Mutating a minibinder against a DUF2247 family protein

Target, a DUF2247 family protein from Gammaproteobacteria: MTPIEILRKLDLLCWSVIFFGFRKGWVSRKDLSGYALYLLNNGSNDEGVALIASAENLEDEELLSLISSQIETVDDALDIEKWRLANLIQISELNANEQMKVNRLQEVYANFGYPEDMASCSIYSQDKVDPLVAMMEVIAQLRVKLDRQINSSQGSQNVSEH

Starting binder, 70 residues: MSPEEAEKRRQELIKEGAEAIKKAEEAGISPRIKKVGERLFDPKKNSYSWPPEEIEVAVTALKLYLAANL

Modelled complex:
Amino acid sequence: MTPIEILRKLDLLCWSVIFFGFRKGWVSRKDLSGYALYLLNNGSNDEGVALIASAENLEDEELLSLISSQIETVDDALDIEKWRLANLIQISELNANEQMKVNRLQEVYANFGYPEDMASCSIYSQDKVDPLVAMMEVIAQLRVKLDRQINSSQGSQNVSEH
Amino acid sequence: MSPEEAEKRRQELIKEGAEAIKKAEEAGISPRIKKVGERLFDPKKNSYSWPPEEIEVAVTALKLYLAANL
Repeated sequence: MTPIEILRKLDLLCWSVIFFGFRKGWVSRKDLSGYALYLLNNGSNDEGVALIASAENLEDEELLSLISSQIETVDDALDIEKWRLANLIQISELNANEQMKVNRLQEVYANFGYPEDMASCSIYSQDKVDPLVAMMEVIAQLRVKLDRQINSSQGSQNVSEH
Repeated sequence: MSPEEAEKRRQELIKEGAEAIKKAEEAGISPRIKKVGERLFDPKKNSYSWPPEEIEVAVTALKLYLAANL
């Protein structure tokens, strides 16, 4: 699964997250068109959503303007954490050898600016923890932190979260 | 799907999109939808070379939007 598919599965996907990812090249125009079409099929009558469904055939400036007009609340720090979580989960789900997973983990560590909670994920860490074990702990911590957001948006891990 | 089938499908979708835009124009619905549709279904605007599956998403969305707003 791609990081955006993981975000959808976890019910963490919203227009703010999509806008952040699109500017980073993590969200394709096909992803945008598919999401917009899904919303229309589920009862949206929003003109902006209908226009975004044409994402593959729109100029970048027009597409970015349409996406940004869908956003009610922006929290870049929260959006970045959602994308980081999705990238780490993707690594954990890869059917690949440990060396490949560790290499991908170092790329995520660097690409997200060496976050402090990932210090033990580094191959240069002196705490002797397996980087992949440390990664799983970071995933668990991020899911707890973001669980408040899932509950607020009615994304759910269980019934008590409604 | 063969190249010939894809081109036939593409032409069908362009025709459907143009008809939907005409219905939107006649109903006075959303000048922005009309402007975008003219770019998508104008042969001089690269839309002619786009894969039929991309055109299909746009046409489907336009039809859903019109049904919700007519």

The site is a largely helical stretch of the target from Lys30 to Glu62. It offers the hydrophobic Leu37, Leu40, Ala50 and Leu51, the acidic Glu47, Glu56 and Glu62, and a polar loop from Gly43 to Asp46. The binder faces it mainly with its second and third helices. All structures and outcomes here come from computer prediction, not laboratory measurement. Each mutant is built on and compared with the current lead, the best design so far.

1. P43F replaces a proline in the binder's second helix that has no consistent contact with the target. The mutation is predicted to improve binding, and this mutant becomes the current lead. Phe43 makes no consistent contact either, but binder Leu40 now rests on target Ala50 and Leu51, and binder Val36 on target Glu47, while binder Ser30 and Ile33 lose contacts. The benefit may be indirect, since proline strains a helix and removing it could let this one settle differently.

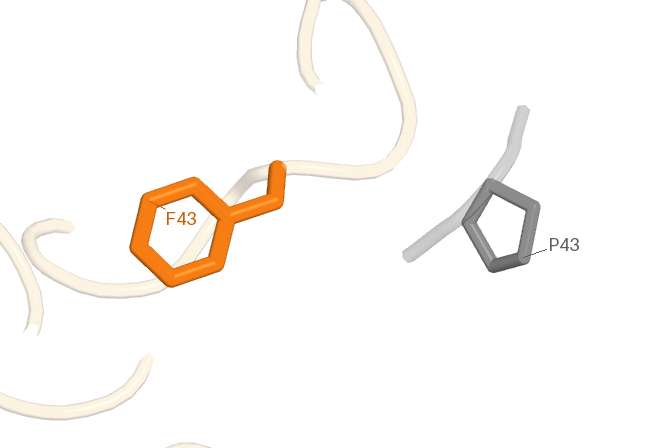
P43F, with no target residue near enough to draw; in the close-ups, old side chains are gray, new ones orange and target residues blue. Throughout, dashed lines are the polar contacts of just the one model drawn; the description keeps to bonds found in a majority of the models.

2. L40G + L64M changes two binder leucines: Leu40 lies against target Ala50 and Leu51, and Leu64 against target Leu40 and Asn41. Predicted affinity is much lower, and the binder no longer docks in a reliable position. Glycine removes a hydrophobic side chain and destabilizes helices, making it a plausible cause, but the methionine could also contribute.

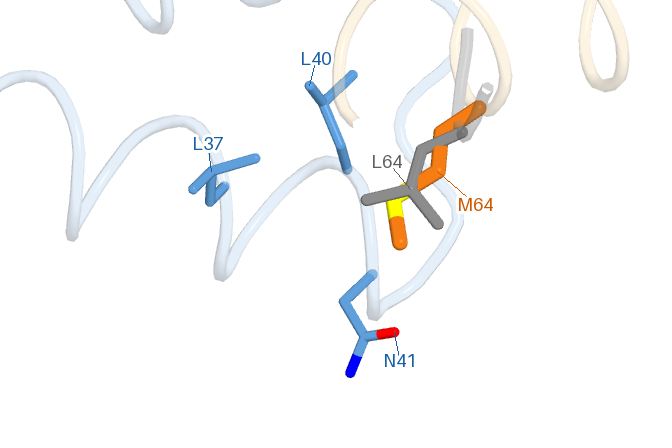
L64M beside target Leu37, Leu40 and Asn41.

3. V36H + A58L alters binder Val36, which contacts target Glu47, and binder Ala58, which just grazes target Ser54. The pair is predicted to weaken binding sharply. Yet His36 hydrogen-bonds to target Glu47 and Leu58 presses against target Ser54, although binder Glu54 parts from target Glu56. These contacts do not explain so large a drop, a reminder that a new hydrogen bond need not mean a better interface.

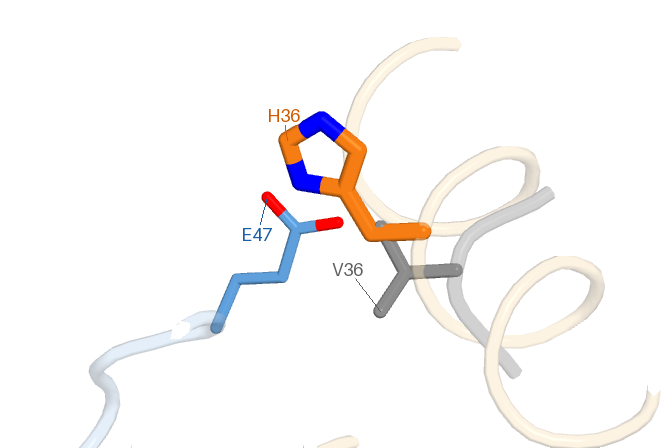
V36H beside target Glu47.

4. A61I + L64V changes binder Ala61, lightly touching target Leu37, Leu40, Ala50 and Ala53, and binder Leu64, which rests on target Leu40 and Asn41. This is predicted to impair binding severely, and no dependable arrangement emerges. Both new side chains branch at the beta carbon, which is awkward in a helix, and isoleucine may be too large for the space around 61.

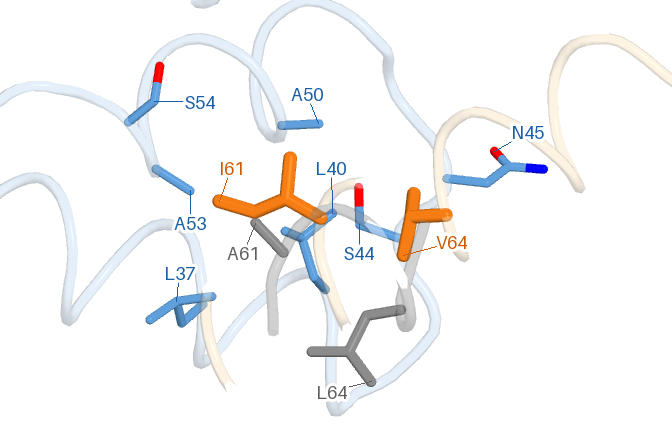
A61I + L64V among target residues including Leu37, Leu40, Ala50 and Ala53.

5. Y65F removes the hydroxyl from binder Tyr65, whose ring lies against target Asn45, Asp46, Glu47 and Ala50. Predicted affinity is essentially unchanged, so the current lead stays. Phe65 keeps the same neighbours, suggesting that the ring does the work and the hydroxyl is dispensable.

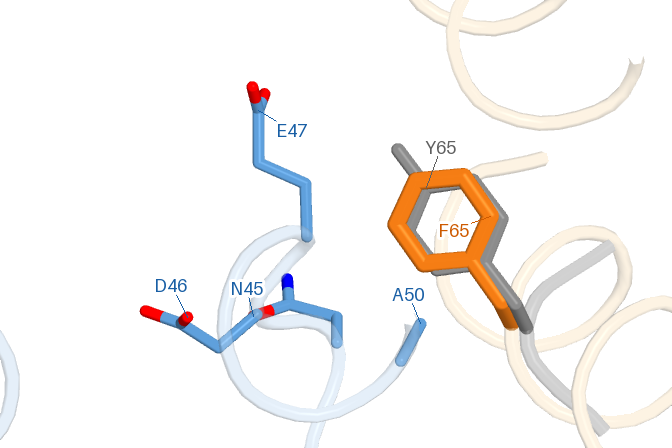
Y65F with target Asn45, Asp46, Glu47 and Ala50.

6. A68L enlarges binder Ala68, which sits against Asn45 in the target's loop. The mutation is predicted to weaken binding greatly, leaving the binder's placement uncertain. A branched, oily side chain probably fits badly against this polar loop, where it could cover backbone groups without offering them hydrogen bonds.

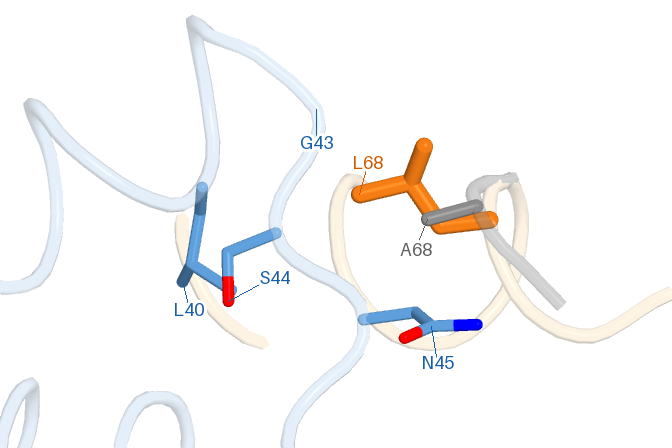
A68L near target Leu40, Gly43, Ser44 and Asn45.

7. R39Q + Y65D replaces binder Arg39, which touches target Leu51 and forms a salt bridge with target Glu62, and binder Tyr65, which covers target Asn45 through Glu47 and Ala50. Predicted affinity is far lower, with no well-defined complex. Aspartate gives up the ring and would put negative charge near target Asp46 and Glu47. That is a likely penalty, though it cannot be separated from the loss of arginine.

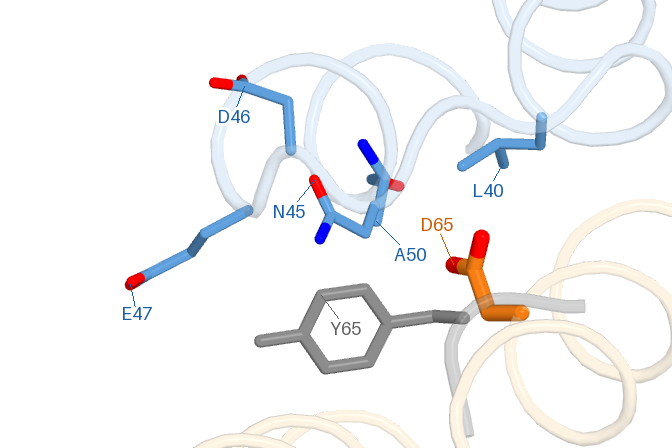
Y65D overlaid near target Leu40, Asn45, Asp46, Glu47 and Ala50.

8. Y65F + A68N changes the binder's Tyr65, lying on target Asn45, Asp46, Glu47 and Ala50, and its Ala68, lying on target Asn45. The combination is predicted to strengthen binding greatly, and both mutations enter the current lead. Phe65 retains the ring's contacts, while Asn68 hydrogen-bonds to the backbone of target Leu40 and Ser44 and nestles against target Gly43, Ser44 and Asn45. Binder Asn69 also reaches target Asn45, and binder Glu54 hydrogen-bonds to target Asn57. Because Y65F alone was neutral, the gain probably comes from Asn68. It is close to leucine in size, but its amide can pair with the target's backbone.

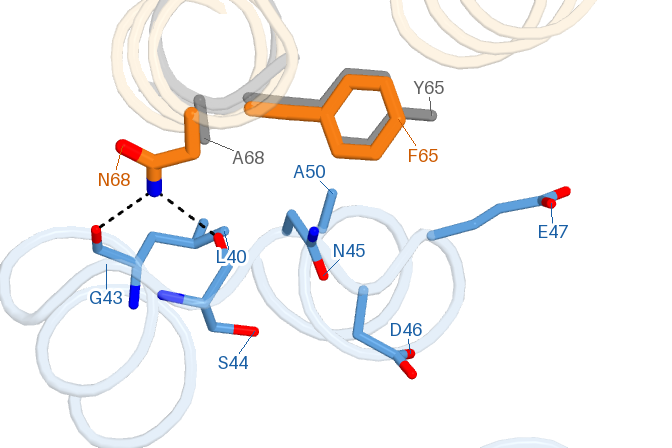
Y65F + A68N with target Leu40, the Gly43 to Asp46 loop, Glu47 and Ala50.

9. N46T + V57E changes binder Asn46, which has no lasting target contact, and binder Val57, which brushes target Ser33, Leu37 and Ala53. Together they are predicted to impair binding markedly. Thr46 only skims target Asn57, Glu57 only skims target Leu37, and binder Glu54 loses its hydrogen bond to target Asn57. In this arrangement the new glutamate may pay for sitting near a hydrophobic surface without a polar partner, though either mutation could be responsible.

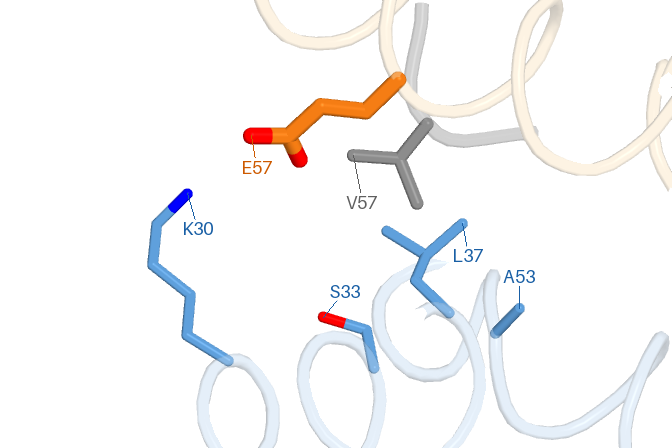
V57E near target Lys30, Ser33, Leu37 and Ala53.

10. K44I + V57E pairs the same change at binder Val57, lightly touching target Ser33, Leu37 and Ala53, with one at binder Lys44, which makes no regular target contact. Predicted affinity is higher, and the current lead takes on both mutations. The binder shifts on the target. Ile44 stays clear of the interface, while Glu57 hydrogen-bonds through its backbone to target Asn41. Binder Arg32 and Ile33 pack against target Glu47, and binder Val36 against target Leu51; binder Leu40 leaves target Ala50 and Leu51, and binder Trp50 leaves target Asn57. The contrast with mutant 9 suggests that the effect of Glu57 depends on its context, and neither mutation can be credited alone.

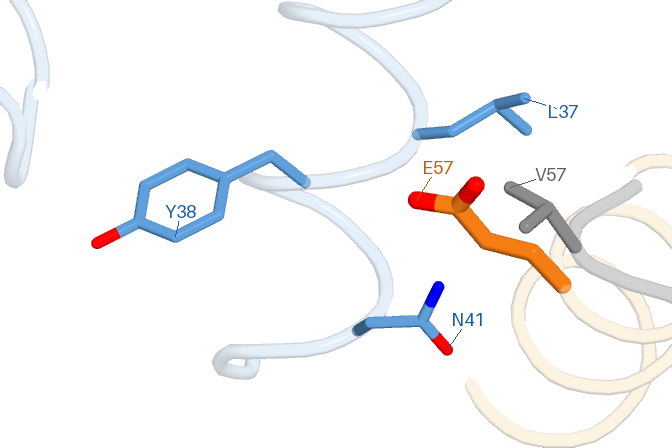
V57E, with the old binder superimposed on the new, near target Leu37, Tyr38 and Asn41.

11. L64S shrinks binder Leu64, now resting on target Asn41. It is predicted to leave binding about the same and is not kept. Ser64 hydrogen-bonds to the backbone of target Leu40, and binder Asn68 to that of target Gly43. These polar contacts may make up for the lost packing.

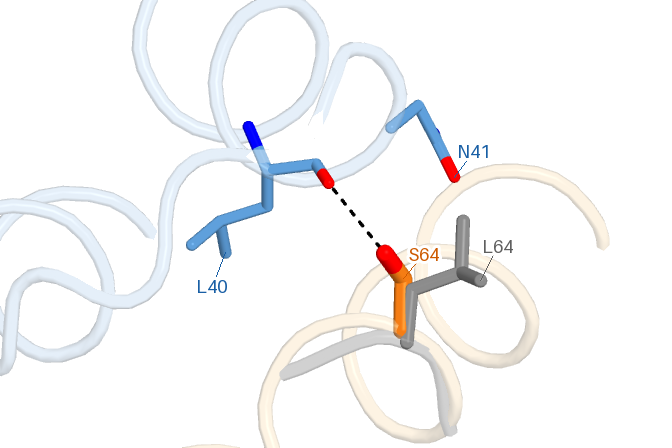
L64S beside target Leu40 and Asn41.

12. R39I + E57Q removes the charges of binder Arg39, which touches target Leu51 and pairs with target Glu62, and binder Glu57, whose backbone bonds to target Asn41. Predicted affinity hardly moves, and the current lead stands. Ile39 still contacts target Leu51, and Gln57 keeps the backbone hydrogen bond. Unless the mutations offset each other, neither the salt bridge nor the charge at 57 seems essential.

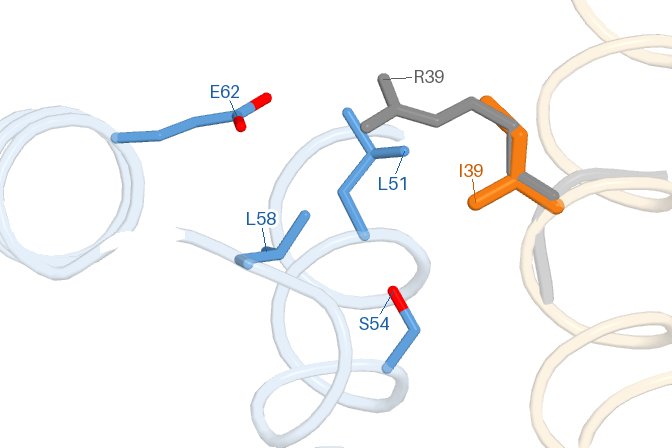
R39I near target Leu51, Ser54, Leu58 and Glu62.

13. A61V adds two methyl groups to binder Ala61, which fits against target Leu37 and Leu40 and hydrogen-bonds through its backbone to target Asn41. This is predicted to weaken binding substantially. Val61 touches the same residues but lacks the hydrogen bond, and binder Trp50 loses its contacts with target Lys30, Ser33 and Glu56. The extra bulk probably wedges the helix away from the target, consistent with mutant 4.

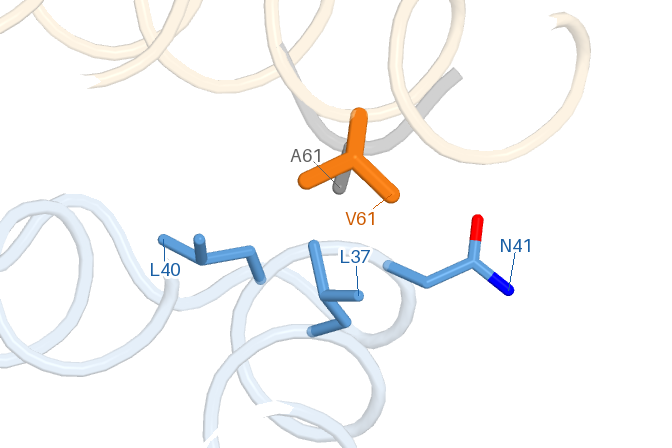
A61V with target Leu37, Leu40 and Asn41.

14. V36R + N68Y replaces binder Val36, set against target Glu47 and Leu51, and binder Asn68, set against target Asn45. The mutant has much lower predicted affinity and no trustworthy docked position. Arginine might complement target Glu47, but it is far longer than valine, and tyrosine swaps a compact amide for a large ring. Crowding at either position is plausible.

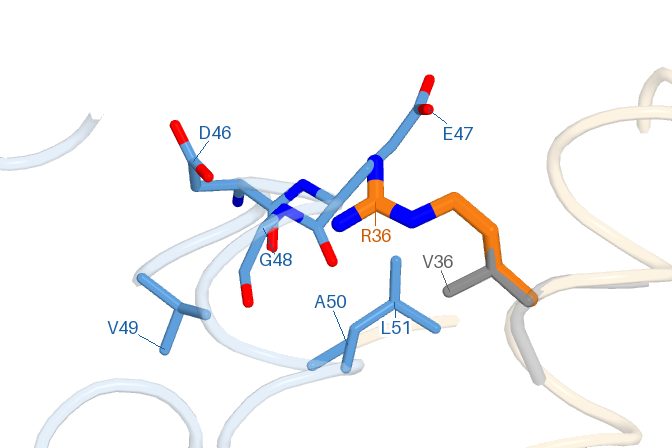
V36R overlaid near target residues Asp46 through Leu51.

15. F43Y adds a hydroxyl to binder Phe43, which in the current lead lies on target Ala53, Ser54 and Asn57. No appreciable change in binding is predicted, so phenylalanine remains. Tyr43 keeps those contacts and hydrogen-bonds to target Glu56, but binder Trp50 stops packing against target Lys30, Ser33 and Leu37. The gain and the loss may cancel.

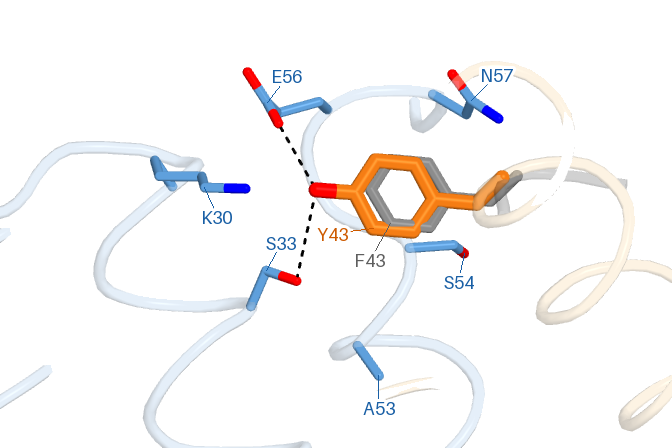
F43Y among target residues including Ala53, Ser54, Glu56 and Asn57.

16. A61E puts a glutamate in place of binder Ala61, next to target Leu37 and Leu40 and backbone-bonded to target Asn41. It is predicted to impair binding heavily, and the binder finds no convincing position. Burying a charge against leucines is costly, and since valine and isoleucine also appear in much poorer mutants, limited space is the likely common cause.

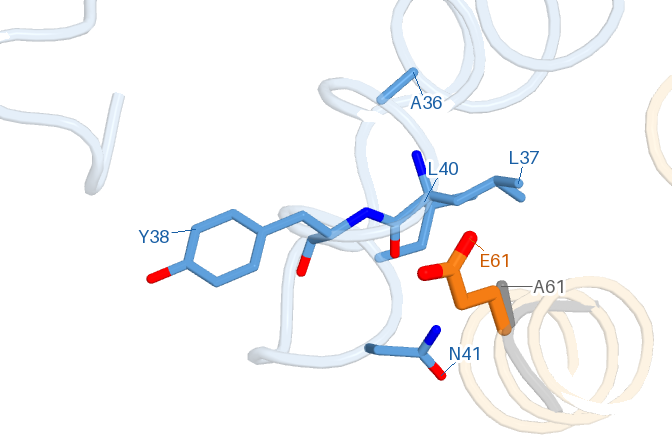
A61E overlaid near target residues Ala36 through Asn41.

17. V36F + F65V swaps side chains between binder Val36, on target Glu47 and Leu51, and binder Phe65, on target Leu40, Asn45, Glu47 and Ala50. Predicted affinity is drastically lower, and the geometry of the complex becomes uncertain. Phenylalanine may overfill position 36 while valine leaves a gap at 65, though their separate effects are unknown.

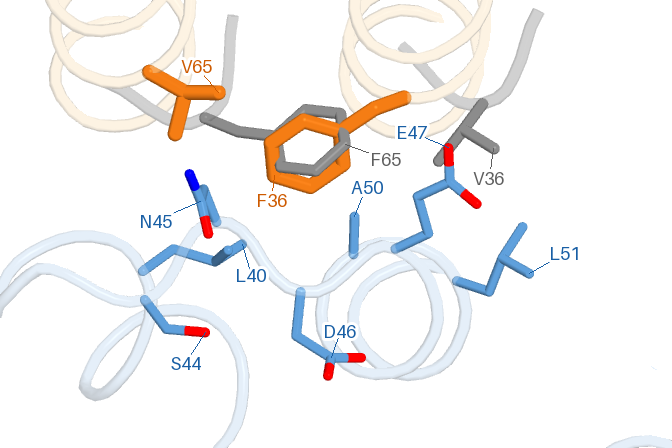
V36F + F65V among target residues including Leu40, Asn45, Glu47, Ala50 and Leu51.

18. I33V + E54G trims binder Ile33, which contacts target Glu47, and binder Glu54, which forms a salt bridge with target Lys30. Predicted binding stays roughly level, and the current lead is retained. Val33 only grazes target Glu47, while Gly54 and binder Trp50 both lose touch with target Lys30. Binder Glu57 gains packing against target Leu37, and the backbone of binder Asn68 bonds to target Asn45. Such small adjustments may compensate for losses at the interface's edges.

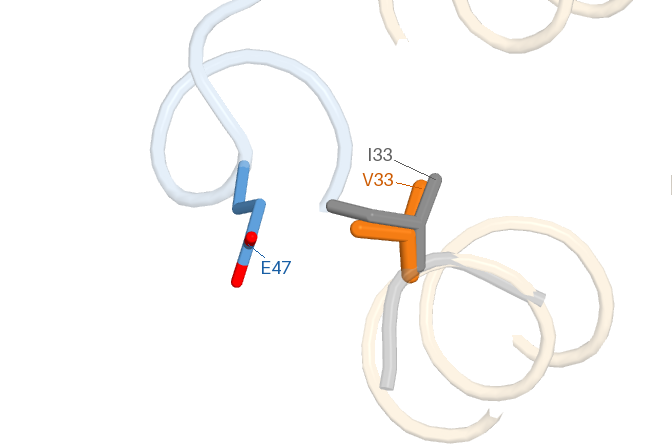
I33V beside target Glu47.

The best design overall is mutant 10, which carries P43F + K44I + V57E + Y65F + A68N. Its interface is modelled with confidence, and it is predicted to bind far more strongly than the starting design.

Final binder: MSPEEAEKRRQELIKEGAEAIKKAEEAGISPRIKKVGERLFDFIKNSYSWPPEEIEEAVTALKLFLANNL

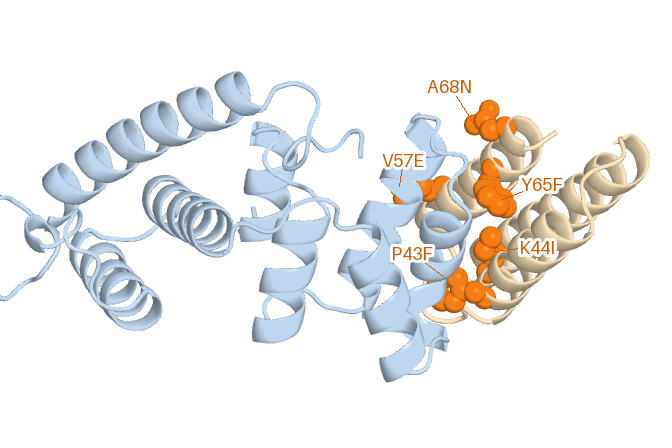
The whole final complex, with the target pale blue, the binder pale orange and side chains that differ from the start shown as orange spheres.

For this target, the predictions favor a close fit along the binder's third helix. Keep alanine at 61, against target Leu37 and Leu40, and avoid larger or charged side chains there. Put an aromatic ring at 65, over target Leu40, Asn45, Glu47 and Ala50; mutants with aspartate or valine there fare badly, though each carries a second mutation. At 68, facing the target's polar loop, prefer asparagine and avoid leucine and probably other bulky residues.

On the second helix, the predictions favor an aromatic residue over proline at 43, which ends up against target Ala53, Ser54 and Asn57. Valine at 36, beside target Glu47 and Leu51, and leucine at 40 are the cautious choices, since every replacement came in a much poorer double mutant. Ile44 and Glu57 are supported only as a pair. Position 64 accepts leucine or serine, and the salt bridges from binder Arg39 and Glu54 appear expendable. Overall, the predictions favor side chains matched to the available space, with a compact polar group where the target exposes its backbone.